User: A loop proline and a helical phenylalanine mark this site on the CoA binding domain protein from Peptoniphilus. How does a 65-residue minibinder meet them?

Target sequence: MDKLNKMVEQKNWAVVGARSDESTFGYKIPMRMLEHGYNVYMVNPKLDEIEGNRVYKKLSDIEEKIDVVDVVVNPKVAISVLDEAKAMGIENIFFQPGTYTDETLEYADKLGLNYVTNCIYKILGAK

Starting binder: MTEEEREEKLEQLEEIDRIFWRTAGILSKLLARSDGPRGRLIEEAIDALQQAYFAFLDEFEEEMQ

Co-folded model of the target and the binder:
């Protein structure tokens, strides 16, 4: 079973870059994941709540177990998310489209993180 | 839907996927080298590209039912 499938099987996800604008993938991604039975922890420093779900200001505010960090922020912001995940001992990183560069992935490798690049929204829509 | 129509739609999805991922990658590289007003324009372009892609995915999924 490849890295992608192993991550998709994990149920405790932090979505970093969750948004309240229904037209954005930062909204669509966590909503679809909730519909598919995932335990979703939404992270956005500018929001308190999305559709009745608590929003955490930063990844480290989450006390519950996180299996995968879903990166839904632009490449400039993604670097600090990787640092935070590493500090928390979270090894699995899922990069959504438009959230990374080659340099971002090189940094994830430097930190020893286990990452994939894909779209969880598309994957769950195929089920 | 006929099998031929289904195959044509799957080929369309693959082509759109390829274009989307390539374009998102190029814009991400440009964003990494940009700041100020230019950087904001590139961020807006990525956001618009992502919105269009997810709208396409929603339409595709509906048609394939």
């Amino acid at each position: 079973m490849d890295k992608l499938n192993k991550m998709v099987e994990q149920k405790n996800w932090a979505v970093v870059g969750a948004r309240s604008d229904e037209s954005t993938f930062g909204y669509k991604i966590p909503m679809r994941m909730l519909e598919h039975g995932y335990n979703v922890y939404m992270v956005n420093p500018k929001l308190d709540e999305i559709e009745g779900n608590r929003v955490y200001k930063k990844l480290s505010d989450i006390e519950e177990k996180i299996d995968v960090v879903d990166v839904v922020v632009n490449p400039k912001v993604a670097i600090s998310v990787l640092d935070e995940a590493k500090a928390m001992g979270i090894e699995n990183i899922f990069f959504q489209p438009g959230t990374y560069t080659d340099e971002t992935l090189e940094y994830a490798d430097k930190l020893g993180l286990n990452y994939v690049t894909n779209c969880i929204y598309k994957i769950l829509g195929a089920k | 839907m006929t099998e031929e129509e289904r195959e044509e739609k799957l080929e369309q999805l693959e082509e759109i996927d390829r274009i989307f991922w390539r374009t998102a990658g190029i814009l991400s590289k440009l964003l990494a080298r940009s700041d100020g007003p230019r950087g904001r324009l590139i961020e807006e372009a990525i956001d618009a590209l992502q919105q269009a892609y997810f709208a396409f995915l929603d339409e595709f999924e509906e048609e394939m039912q």

Model: Every structure and binding effect here comes from computation rather than measurement. The binder's first helix lies against that proline, target Pro97, and its second covers target Phe25. Each round makes substitutions in the parent, the best binder so far, which is replaced only when a variant improves on it.

User: What does Gln51His do in the second helix?

Model: It is predicted to be harmful. Histidine rests on target Ser23 as glutamine does, while binder Leu31 loses touch with target Lys76. The local contacts offer no clear cause.

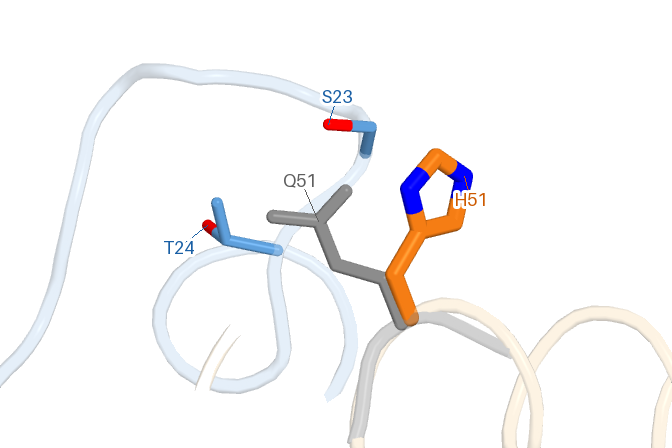
Gln51His beside target Ser23 and Thr24, with the old side chain gray, the new one orange and target residues blue. These views use one predicted model apiece and draw its polar contacts as dashes; the text counts only contacts that most of the models share.

User: And Gly25Ser/Leu31Ala in the first helix?

Model: Predicted affinity is much lower. Binder position 25 has no stable contact either way, while alanine gives up most of leucine's packing against target Asn74 and Lys76. Binder Glu43 and Ser34 also lose their hydrogen bonds to that pair. The patch may loosen, though either substitution could contribute.

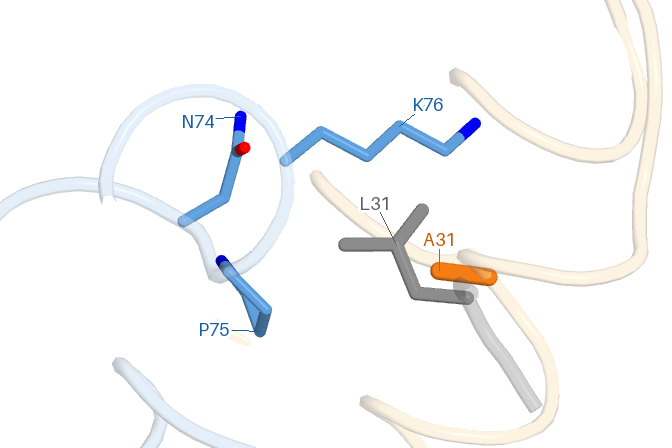
Leu31Ala beside target Asn74, Pro75 and Lys76.

User: What about Gln50Glu, midway along the second helix?

Model: It is expected to hurt. Packing against target Phe25 survives, but the hydrogen bond to target Pro97's backbone disappears, probably because glutamate lacks glutamine's amide donor.

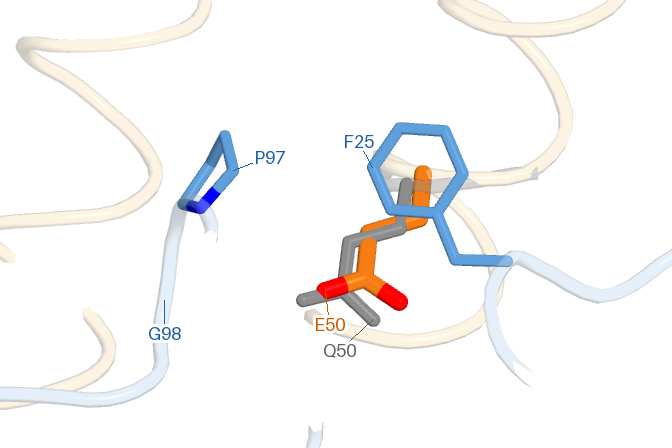
Gln50Glu with target Phe25, Pro97 and Gly98.

User: Further along, Asp58Glu?

Model: This variant is less likely to bind, by the model. Both acids form a salt bridge with target Lys28 and a hydrogen bond with target Tyr121. The longer side chain may simply cost more to hold in place.

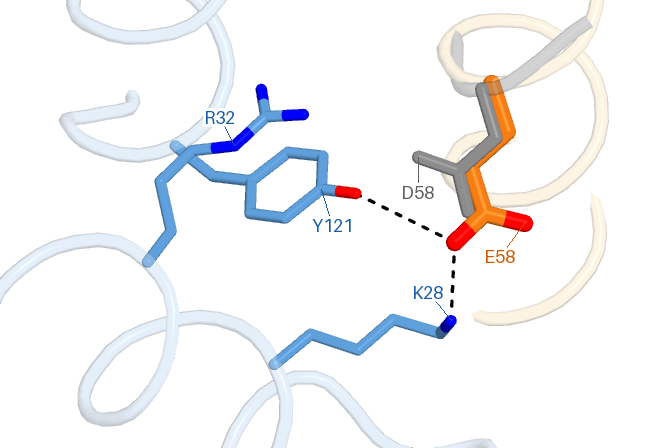
Asp58Glu with target Lys28, Arg32 and Tyr121.

User: How does Gln50Arg fare?

Model: Predicted affinity is lower. Arginine keeps glutamine's contacts with target Phe25 and Pro97, but brings a positive charge near target Arg19, which plausibly repels it.

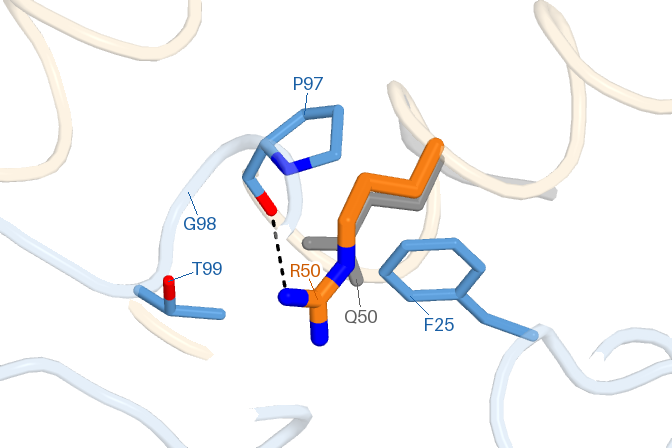
Gln50Arg near target Phe25, Pro97, Gly98 and Thr99.

User: And Ser34Glu/Leu57Ile, in the connecting loop and second helix?

Model: The pair is predicted to be harmful. Binder position 34 retains its backbone hydrogen bond with target Lys76, and isoleucine, like leucine, lies against target Tyr121 and Lys122. These contacts leave the decline unexplained.

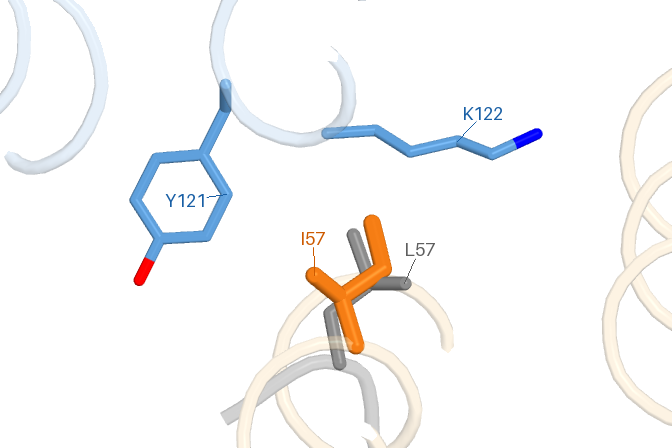
Leu57Ile beside target Tyr121 and Lys122.

User: What does Phe20Leu do in the first helix?

Model: It is expected to hurt. The phenyl ring leans on target Pro97, whereas leucine finds no lasting partner. Aromatic faces pack well against proline, and new salt bridges elsewhere apparently fail to compensate.

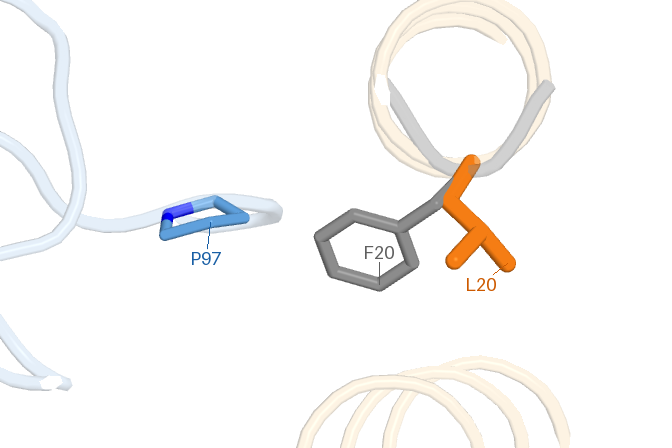
Phe20Leu beside target Pro97.

User: What about Glu43Asp in the second helix?

Model: It is predicted to be helpful and joins the parent. The hydrogen bond to target Asn74 persists, perhaps held more easily by a shorter side chain. Nearby, target Lys76 trades packing with binder Leu31 for a salt bridge with binder Asp35, though that bridge also appears in poorer variants.

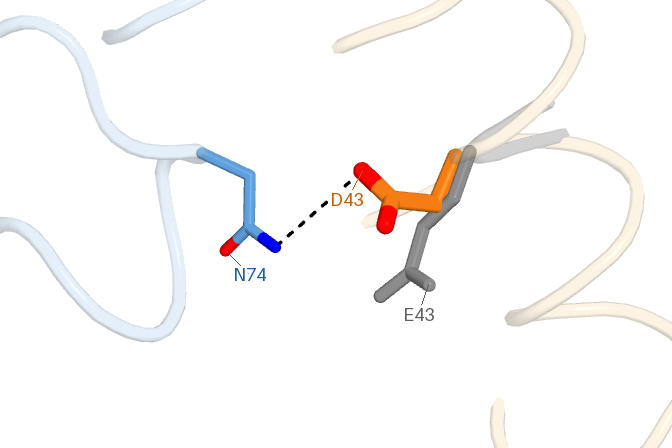
Glu43Asp beside target Asn74.

User: And Lys29Arg in the first helix?

Model: It is predicted to be harmless, with no gain to carry forward. Lysine only grazes target Thr101 and Asp102, and arginine grazes Thr101, suggesting a peripheral position.

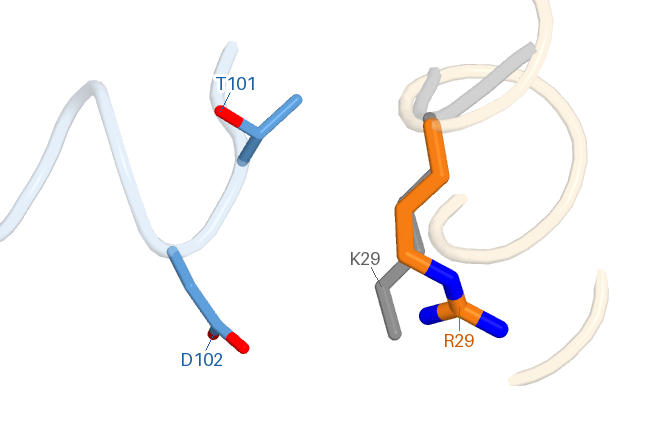
Lys29Arg near target Thr101 and Asp102.

User: What happens with Phe20Trp/Leu31Ala?

Model: The design is far less likely to bind, by the model. In the parent, these positions touch target Pro97 and Asn74, respectively. The variant cannot be placed reliably, so the effects of a larger ring and a shorter side chain remain unresolved.

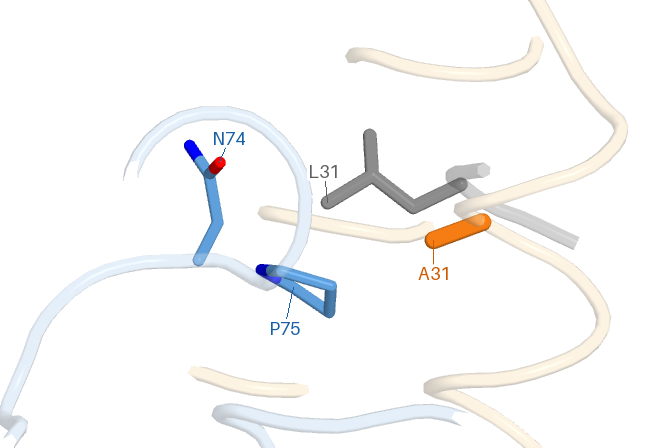
Leu31Ala near target Asn74 and Pro75.

User: How about Ala32Val, near the end of the first helix?

Model: Predicted affinity is higher, making this the new parent. Alanine only skims target Lys76 and Thr101, while valine settles against target Pro75 and Thr101, and binder Leu31 regains target Lys76. The added methyl groups seem to fill spare room.

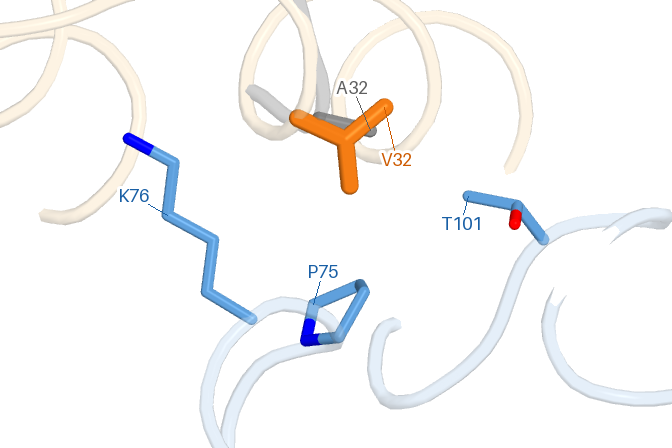
Ala32Val with target Pro75, Lys76 and Thr101.

User: In the same helix, Asp17Trp/Leu31Lys?

Model: Together they are expected to hurt badly. Tryptophan removes the acid that pairs with target Lys122, and lysine puts a positive charge where leucine meets target Asn74 and Lys76. Either could be costly, but no dependable bound structure emerges.

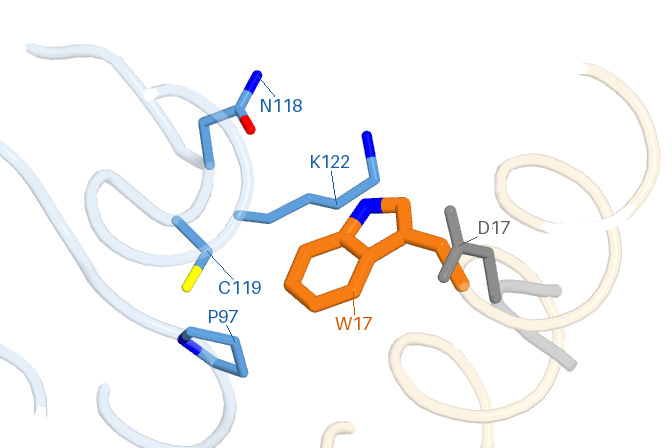
Asp17Trp near target Pro97, Asn118, Cys119 and Lys122.

User: And Ser28Gln/Asp47Trp, one in each helix?

Model: This pair is predicted to be very harmful. Serine sits lightly against the target loop around Gly98, and aspartate pairs with target Arg19. Crowding and a lost salt bridge are plausible causes, although the new arrangement is too uncertain to tell.

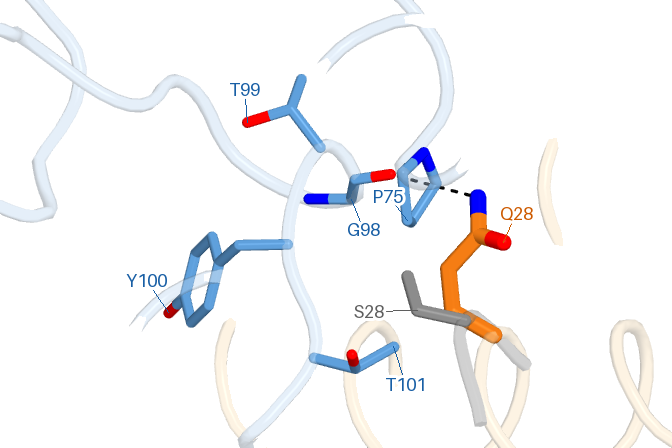
Ser28Gln near target Pro75 and Gly98 through Thr101.

User: What does Asp35Pro do in the binder's loop?

Model: Predicted affinity is about level, so the parent stays. Proline gives up the salt bridge and merely brushes target Lys76, which suggests that bridge is dispensable.

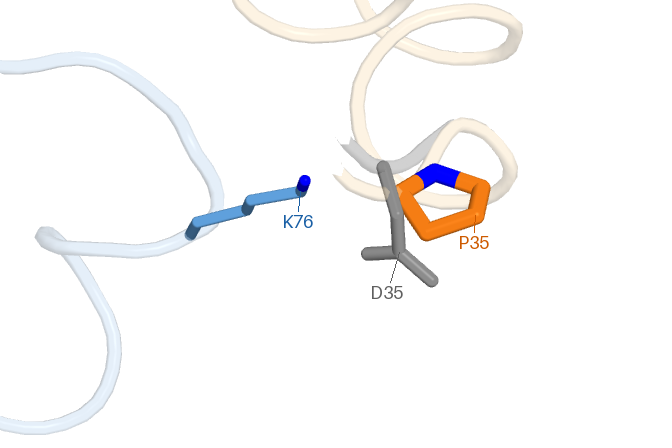
Asp35Pro beside target Lys76.

User: What about Leu31Ala alone?

Model: It is expected to hurt. Leucine's packing against target Asn74 and Lys76 gives way to a backbone hydrogen bond with Lys76, and binder Asp43 switches from Asn74 to Lys76. This round isolates the substitution and suggests that leucine's bulk matters.

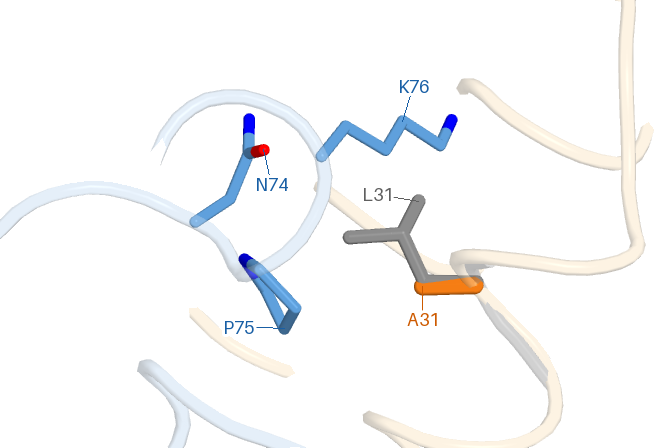
Leu31Ala with target Asn74, Pro75 and Lys76.

User: How does Trp21Phe/Phe54Ile fare, across both helices?

Model: The pair is expected to help, and both enter the parent. Binder Phe21 keeps target Pro97 and Asn118 but releases Tyr100. Binder Ile54 keeps target Phe25, Lys28 and Tyr121 but releases Ile29 and Cys119. Meanwhile binder Ala24 and Ile46 reach target Pro97 and Gly98, and binder Arg6 hydrogen-bonds to target Lys127's backbone. Smaller side chains may let the helices sit closer, though neither substitution can be credited alone.

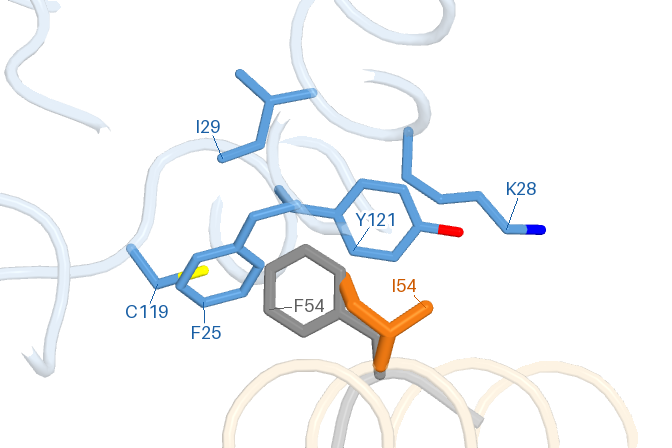
Phe54Ile among target Phe25, Lys28, Ile29, Cys119 and Tyr121.

User: And Phe60Trp, late in the second helix?

Model: It is predicted to be harmless, but is not kept. Phenylalanine scarcely reaches target Ala126 and tryptophan makes no stable contact, so the larger ring seems to have nothing to grip.

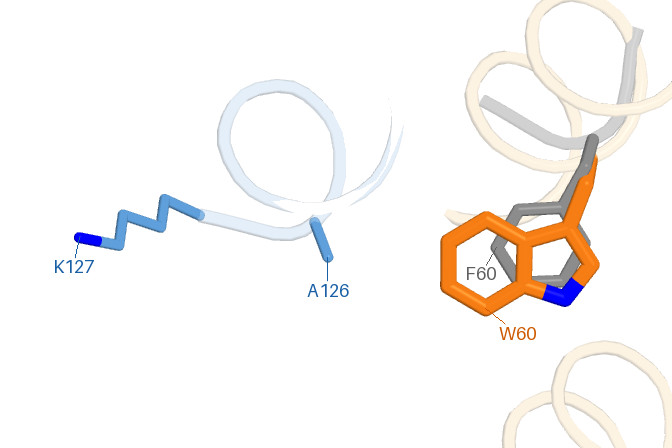
Phe60Trp near target Ala126 and Lys127.

User: What about Lys29Arg/Val32Leu?

Model: Binding is about as likely, by the model, and the parent stands. Arginine, like lysine, hardly meets target Thr101. Leucine keeps valine's contacts and adds target Lys76, while some distant contacts fade, including binder Leu13 with target Lys122.

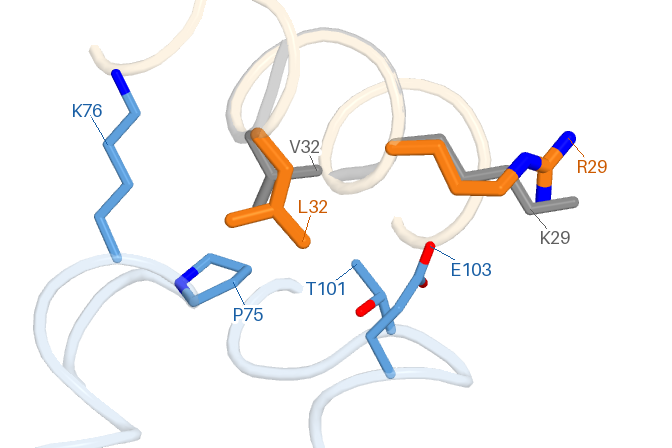
Val32Leu and Lys29Arg near target Pro75, Lys76, Thr101 and Glu103.

User: And Leu13Glu/Gln50Phe?

Model: Predicted affinity is far lower. In the first helix, glutamate replaces packing against target Lys122 with a salt bridge. Phenylalanine covers target Phe25, Pro97 and Gly98 but cannot make glutamine's hydrogen bond to the Pro97 backbone. That loss echoes Gln50Glu, though both substitutions may contribute.

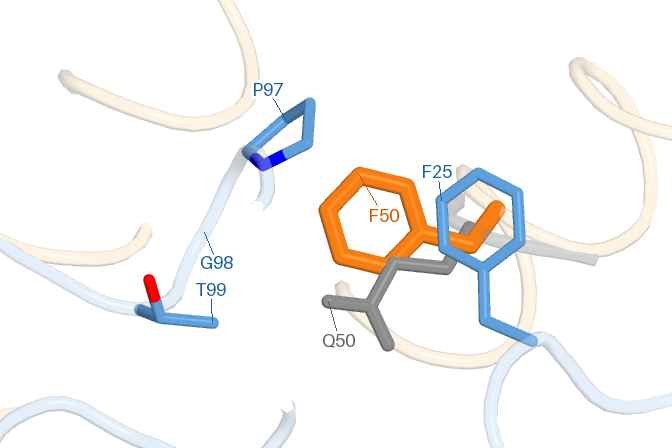
Gln50Phe with target Phe25, Pro97, Gly98 and Thr99.

User: Which design comes out best overall?

Model: The one carrying Trp21Phe/Ala32Val/Glu43Asp/Phe54Ile, whose predicted affinity is much higher than the starting binder's and whose interface is modelled with confidence.

Final binder: MTEEEREEKLEQLEEIDRIFFRTAGILSKLLVRSDGPRGRLIDEAIDALQQAYIAFLDEFEEEMQ

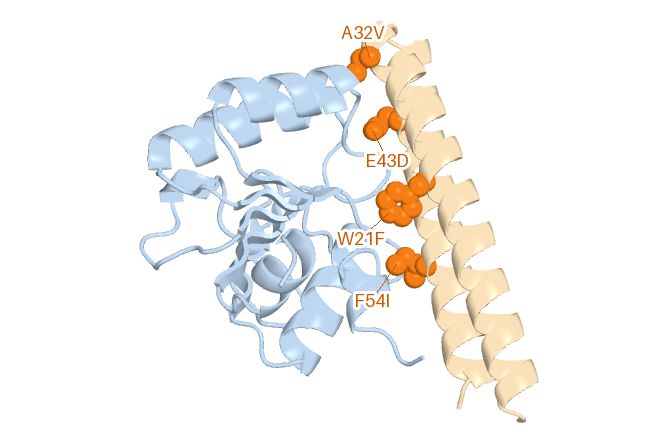
The final complex, with the target pale blue, the binder pale orange and side chains that differ from the start as orange spheres.

User: What does this target want from a binder?

Model: At the centre, the predictions favor binder Gln50, a neutral hydrogen-bond donor that reaches target Pro97's backbone while resting on target Phe25. Around it they prefer the hydrophobic pair of binder Phe21 and Ile54 to the larger originals, and phenylalanine to leucine at binder position 20.

Near target Asn74 through Lys76, they favor binder Leu31 for bulk, valine or leucine at 32, and the short acid Asp43. Binder acids at 17, 47, 58 and 61 face target Lys122, Arg19, Lys28 and Arg32, with aspartate preferred to glutamate at 58, though no round isolates the worth of these bridges. Binder positions 29, 35 and 60 tolerate the substitutions tried.

The predictions argue against trimming binder Leu31 to alanine, putting a charge at 50, or using histidine at 51. Tryptophan at 17, 20 or 47 and phenylalanine at 50 also look risky, although that evidence comes only from paired substitutions.